Client: The surface this nanobody covers is a patch of strands and adjoining loops on ferrous iron transport protein A from Agrococcus.

The target sequence is MAIMSSTQRGTAPRAAHVATRRVRDDLWRVVSASGLALGYIARVEGPGGPAFESRRLLPGGTTLLPIGRGWSLDDALACFTGP

The starting nanobody is EVQLVESGGGLVQPGGSLRLSCAASGRTSSINHMAWFRQAPGQEREFVAGISWSDGRTLYADSVRGRFTNSRDNSKNTLYLQMNSLRAEDTAVYYCAASRSDLLTDLLFKENADYWGQGTLVTVSS

Co-folded model of the target and the binder:
């Protein structure tokens, strides 16, 4: 699991406005500071081994749009702090 | 434990209406959200409509928004789905689901439902 480098994420000033809450062993809910669900992160199998896929919940709907992958939860969480 | 029993399915022509019911019984005080899912042949079970049991907030799949309405009767622990303007693509087995999760959007994932009903068949055919 050397690919799970995660320490450069949790201290970024703008990233402090999102958080994760684990809902299953392989699924995390991404929430804003107000508790609004922004999307989900799922642990998935990828070509280089396990990865974390970010899925944005589109406004007003039920569509979960894949928006990126990372080797750690923190890397995947960064997908929710940018456009 | 919680038991969910659906009813109200049937055969209807395109453009028609049906009302589904889901009666909940047992230890229902632990339920925070309820939802309808549906499954057409050869497809995965998909979210249709959900409702927060405490405050009545609703969530609808884009394919049904404006045509289907979730509602509840807390005195009877019953969830309703009013389906209007039915189309052939609405043909499916409709399942009631309930969740102890603290957010309704967790029910967008069928794996987060804690309880399921047996399903009721809706066929939309001319």

How do they meet?

Consultant: Numbering each chain sequentially, the target's strands present Arg21, Arg24, Leu27, Arg29, Tyr40, Leu57 and Leu64, mostly to the binder's CDR3. A target loop bearing Gly60 and Thr62 also meets CDR2 and the framework. All structures and binding changes here are computed predictions, not measurements.

Client: Does D106E disrupt the binder's association with the target?

Consultant: Yes, association is predicted to be disrupted. Binder Asp106, in CDR3, forms a salt bridge with target Arg29 and hydrogen bonds to Tyr40 through both backbone and side chain. With glutamate, the complex cannot be placed reliably. The charge is unchanged, so the extra methylene probably spoils the geometry.

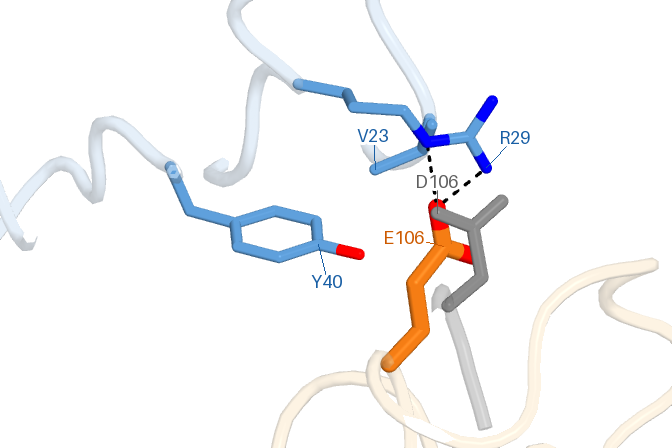
D106E beside target Val23, Arg29 and Tyr40, with the old side chain gray, the new one orange and target residues blue. The close-ups each come from a single predicted structure, whose polar contacts are dashed; the text follows the consensus of the predictions, so the two can differ.

Client: Is the L108V mutant expected to keep, gain or lose binding?

Consultant: It is likely to lose binding. Binder Leu108, also in CDR3, rests against target Thr62. The shorter, branched valine leaves the binding arrangement uncertain, so the contacts cannot show why. The starting design remains the incumbent, our best so far.

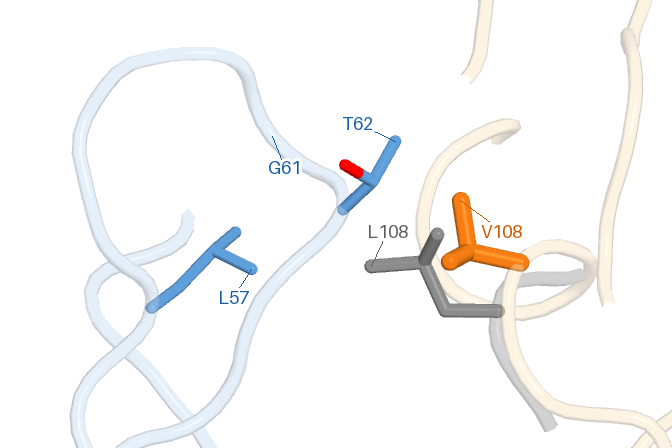
L108V with target Leu57, Gly61 and Thr62.

Client: Comment on whether L59K favours or disfavours binding.

Consultant: It does neither, by prediction. In CDR2, lysine lies against target Thr62 as leucine does, plausibly using its hydrocarbon stem. Binder Arg65 loses its hydrogen bond to the backbone of target Gly60 at no evident cost. The incumbent keeps Leu59.

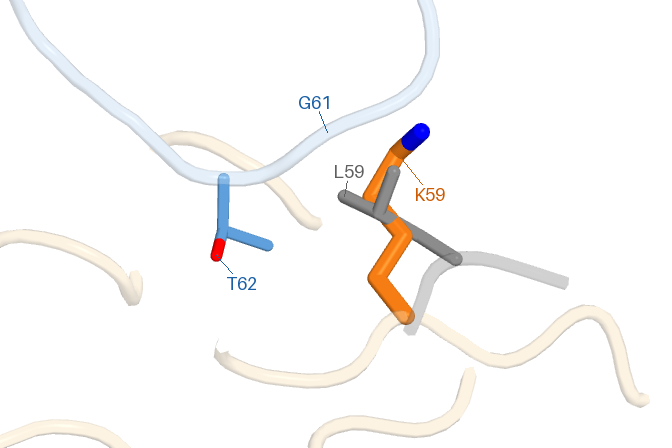
L59K with target Gly61 and Thr62.

Client: How should D106L rank against the incumbent?

Consultant: Below it in predicted binding. Leucine branches like aspartate but can neither pair with target Arg29 nor accept a hydrogen bond from Tyr40, and no dependable arrangement emerges. Taken with glutamate, this suggests that both charge and length matter.

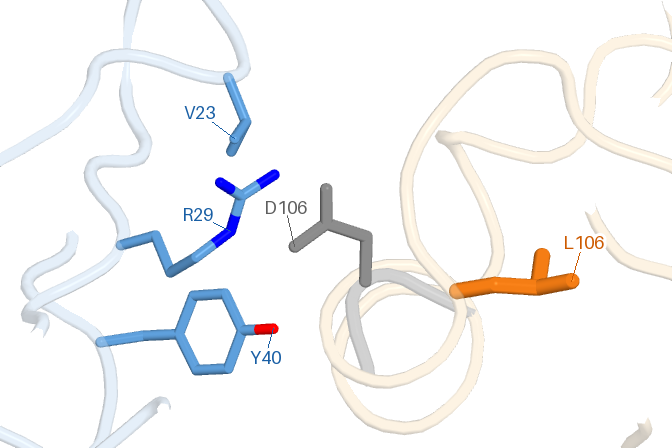
D106L laid onto the earlier design's pose, with target Val23, Arg29 and Tyr40.

Client: Is the F109Y mutant a stronger binder?

Consultant: Yes, it is predicted to be stronger. Binder Phe109 in CDR3 nestles against target Leu27, Tyr40 and Leu64. Tyrosine preserves those contacts and adds a hydrogen bond to target Arg55. The likely benefit is a polar partner gained with no sacrifice of ring packing. This mutant becomes the incumbent.

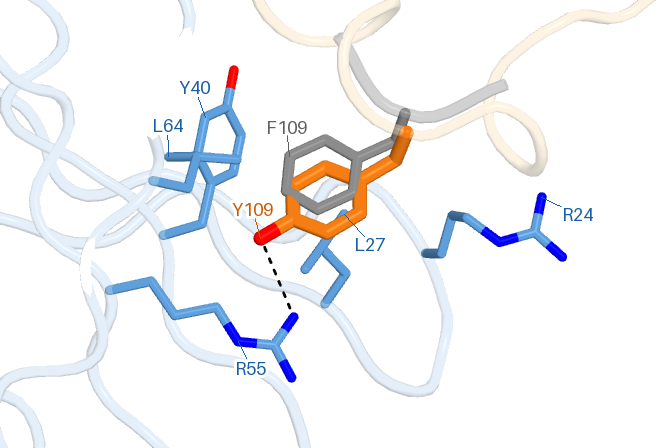
F109Y with target Arg24, Leu27, Tyr40, Arg55 and Leu64.

Client: Does T105F disrupt association?

Consultant: Yes, in the prediction it does. Binder Thr105 in CDR3 touches target Leu57 and hydrogen bonds to Tyr40 through backbone and side chain. Phenylalanine retains the backbone bond and the Leu57 contact but has no hydroxyl. Its larger greasy surface apparently cannot replace the missing bond.

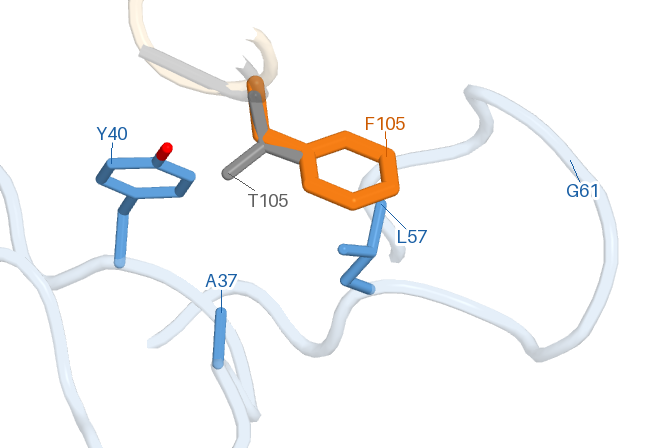
T105F with target Ala37, Tyr40, Leu57 and Gly61.

Client: Should I expect T105A to keep, gain or lose binding?

Consultant: Expect it to lose binding. Alanine holds only the backbone bond to target Tyr40, giving up both the side-chain bond and the contact with Leu57. Since a larger and a smaller replacement both fall short, threonine's hydroxyl looks valuable. Thr105 stays.

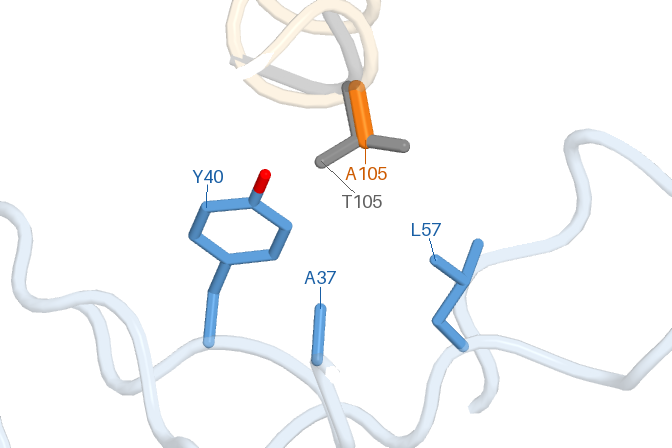
T105A with target Ala37, Tyr40 and Leu57.

Client: With Tyr109 in place, does L108V favour or disfavour binding?

Consultant: Neither, according to the prediction. Binder Leu108 now touches target Thr62 and Leu64, and valine reaches both. Meanwhile binder Asn112 trades packing against target Arg24 for a hydrogen bond to it. This substitution fares worse in the starting design, so Tyr109 may make the loop more tolerant. The incumbent retains leucine.

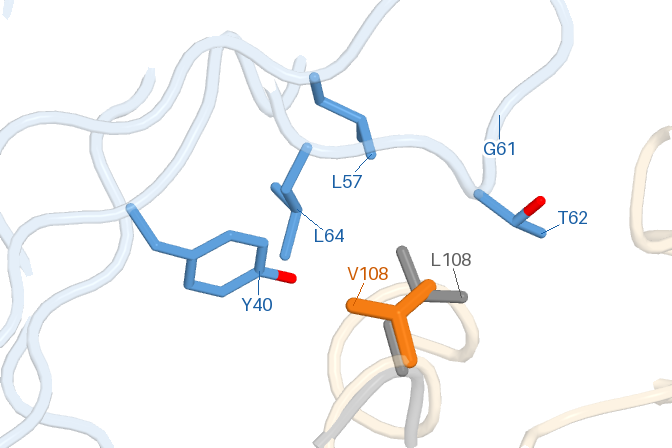
L108V with target Tyr40, Leu57, Gly61, Thr62 and Leu64.

Client: Where does L108R rank against the incumbent?

Consultant: Far below it in modelled binding. Leucine's contacts with target Thr62 and Leu64 give way to a complex with no trustworthy placement. A long, charged side chain probably suits this largely nonpolar spot badly, especially on a surface already rich in arginine.

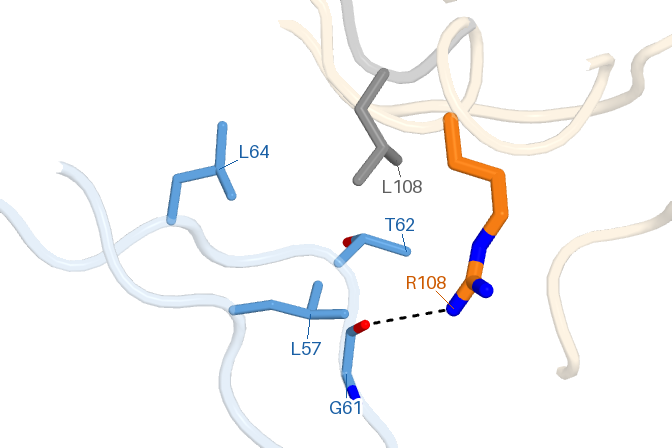
L108R with target Leu57, Gly61, Thr62 and Leu64.

Client: Does L103F make a stronger binder?

Consultant: Yes, a stronger one is predicted. Binder Leu103 in CDR3 leans on target Arg29, while phenylalanine also reaches Val31 and Ala37. Binder Asp102 loses its salt bridge to Arg29, and Asn112 switches from packing to hydrogen bonding with target Arg24. The ring's broader coverage seems to outweigh the lost charge pair. Phe103 joins Tyr109 in the incumbent.

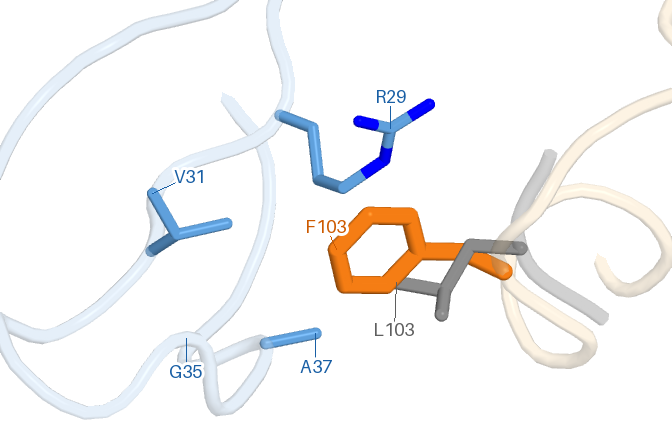
L103F with target Arg29, Val31, Gly35 and Ala37.

Client: Is association disrupted by L108G?

Consultant: Yes, severely, the prediction says. Glycine has no side chain to lay against target Thr62 and Leu64, and the binder's position becomes unclear. Lost packing and a floppier CDR3 could both contribute.

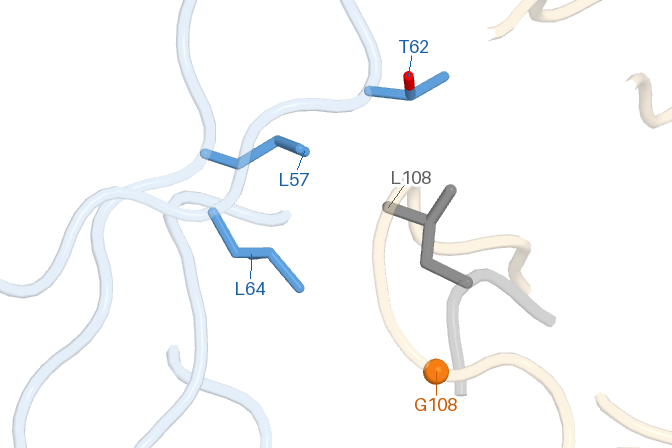
L108G laid onto the earlier design's pose, with target Leu57, Thr62 and Leu64.

Client: I would like to know whether N112V keeps, gains or loses binding.

Consultant: It is likely to gain binding. Binder Asn112 in CDR3 hydrogen bonds to target Arg24. Valine instead sits against Val23 and Arg24 and makes a backbone hydrogen bond to Arg24. Binder Glu111 exchanges packing for its own backbone bond to that arginine, and Asp114 gains a salt bridge to it, though Phe103 slips off target Val31. Valine favours an extended backbone, which may help this stretch settle along the target's strand. Val112 is carried forward.

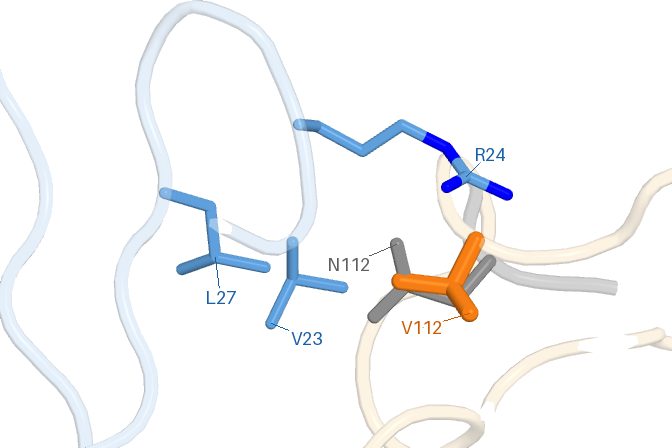
N112V with target Val23, Arg24 and Leu27.

Client: On this new incumbent, does D106L favour or disfavour binding?

Consultant: It strongly disfavours predicted binding. Binder Asp106 now touches target Val23 as well as bonding to Arg29 and Tyr40. With leucine, the complex again has no reliable arrangement. The gains elsewhere apparently cannot substitute for this carboxylate.

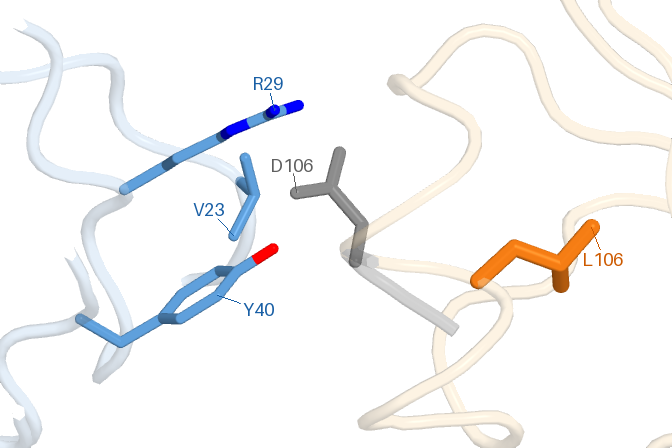
D106L with target Val23, Arg29 and Tyr40.

Client: How does Y109N compare with the incumbent?

Consultant: Its predicted binding ranks lower. Asparagine still hydrogen bonds to target Arg55 and touches Leu27 and Tyr40, but no longer reaches Leu64. Binder Glu111 also loses its backbone bond to target Arg24. The Arg55 bond seems insufficient without a ring to fill the space.

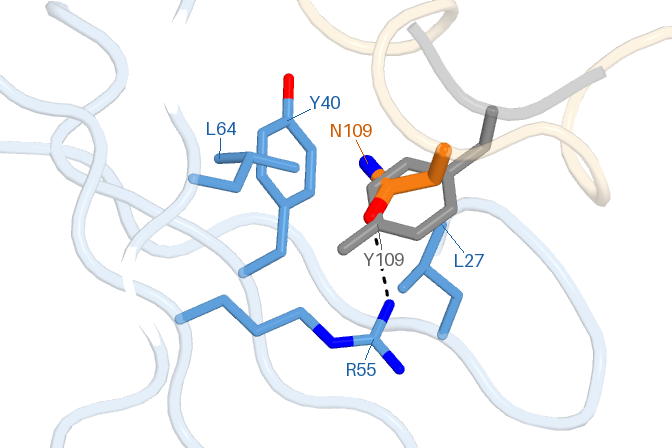
Y109N with target Leu27, Tyr40, Arg55 and Leu64.

Client: Is the L108S mutant a stronger binder?

Consultant: No, it is predicted to be weaker. Where leucine sits firmly against target Thr62 and Leu64, the small, polar serine only grazes them and Leu57. Binder Leu59 picks up a contact with target Gly61, without making up the difference. Position 108 appears to need nonpolar bulk.

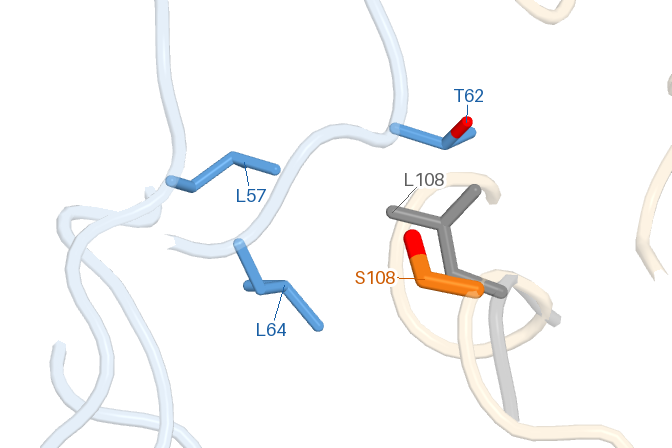
L108S with target Leu57, Thr62 and Leu64.

Client: Does D114W disrupt association?

Consultant: Yes, modelled association suffers. Binder Asp114, near the end of CDR3, forms a salt bridge with target Arg24, whereas tryptophan finds no lasting partner. Binder Asp106 and Val112 also lose touch with target Val23, and Val112 loses its backbone bond to Arg24. The charge pair may help hold that whole stretch in place.

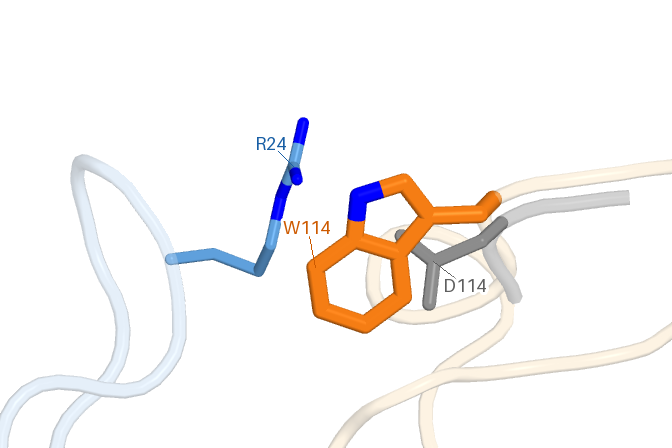
D114W with target Arg24.

Client: Is Y109H expected to keep, gain or lose binding?

Consultant: It is likely to keep it. Histidine, like tyrosine, contacts target Leu27, Tyr40 and Leu64 and hydrogen bonds to Arg55. Binder Glu111 loses its backbone bond to target Arg24, as it does with asparagine at 109, so that loss alone is unlikely to explain the asparagine result. A ring with a polar group seems to be what counts. Tyr109 remains in the incumbent.

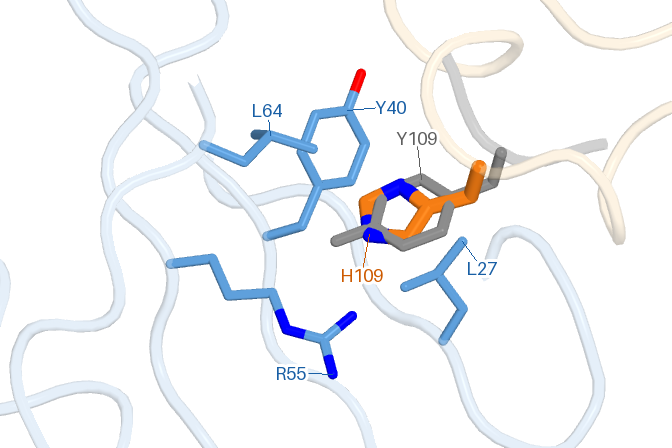
Y109H with target Leu27, Tyr40, Arg55 and Leu64.

Client: Comment on whether V112S favours or disfavours binding.

Consultant: It is predicted to disfavour binding. Serine keeps the backbone bond to target Arg24 but gives up valine's packing against Val23 and Arg24. Binder Phe103 regains target Val31, which does not compensate. This suggests that valine's side chain contributes beyond the backbone bond.

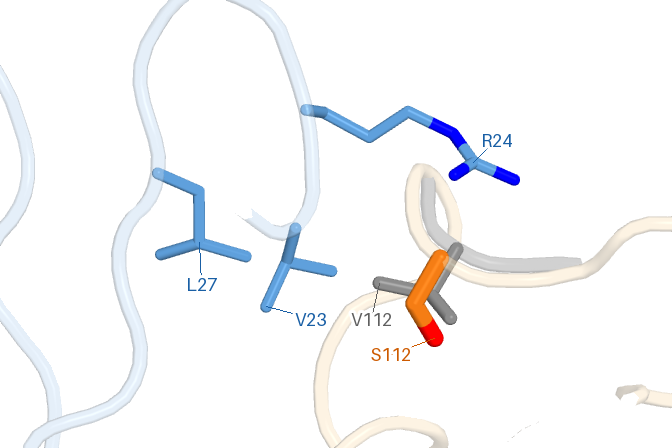
V112S with target Val23, Arg24 and Leu27.

Client: How should V112D rank against the incumbent?

Consultant: Far below it in predicted binding. Aspartate forms a salt bridge with target Arg24, as does binder Glu111, and Phe103 touches target Val31 again. But valine's packing disappears, along with the backbone bonds from positions 111 and 112 to Arg24 and the salt bridge from Asp114. Crowded acids probably compete for the same arginine and displace a better arrangement.

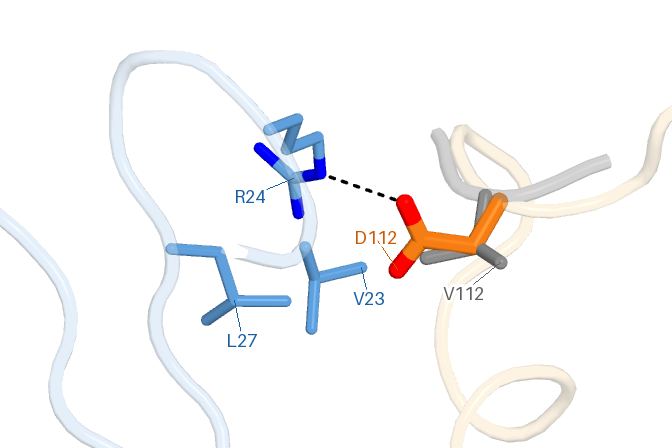
V112D with target Val23, Arg24 and Leu27.

Client: Which design is best overall?

Consultant: The one combining F109Y, L103F and N112V. Its predicted binding is far better than the starting design's, and its interface is modelled with confidence.

Its sequence is EVQLVESGGGLVQPGGSLRLSCAASGRTSSINHMAWFRQAPGQEREFVAGISWSDGRTLYADSVRGRFTNSRDNSKNTLYLQMNSLRAEDTAVYYCAASRSDFLTDLLYKEVADYWGQGTLVTVSS

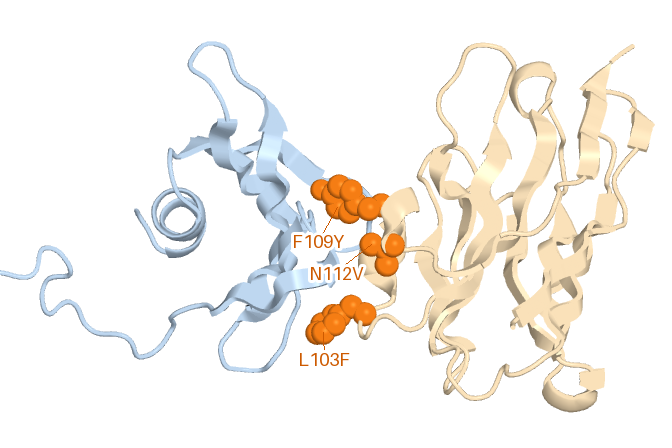
The whole final complex, with the target pale blue, the binder pale orange and side chains that differ from the start as orange spheres.

Client: What does this target want from a binder?

Consultant: The predictions favour a CDR3 that combines nonpolar packing with precisely placed polar groups. At the centre, they favour binder Asp106 for target Arg29 and Tyr40, and Thr105 for its hydroxyl bond to Tyr40 and its contact with Leu57. Position 109 does best with a ring that covers target Leu27, Tyr40 and Leu64 while bonding to Arg55, either tyrosine or histidine.

Around these, they favour an aromatic ring at 103 against target Arg29 and Ala37, and leucine at 108 against Thr62 and Leu64, with valine tolerated there once Tyr109 is present. Valine suits 112, beside target Val23 and Arg24, with Asp114 supplying the charge partner for that arginine. Binder Phe47 and Leu59 also touch target Thr62, and 59 accepts lysine.

The predictions argue against lengthening or neutralising Asp106, removing the hydroxyl at 105 or the ring at 109, placing glycine, serine or arginine at 108, and exchanging Asp114 for tryptophan. They also disfavour small polar residues at 112, aspartate above all: even on this arginine-rich surface, an added acid can cost more than its salt bridge returns.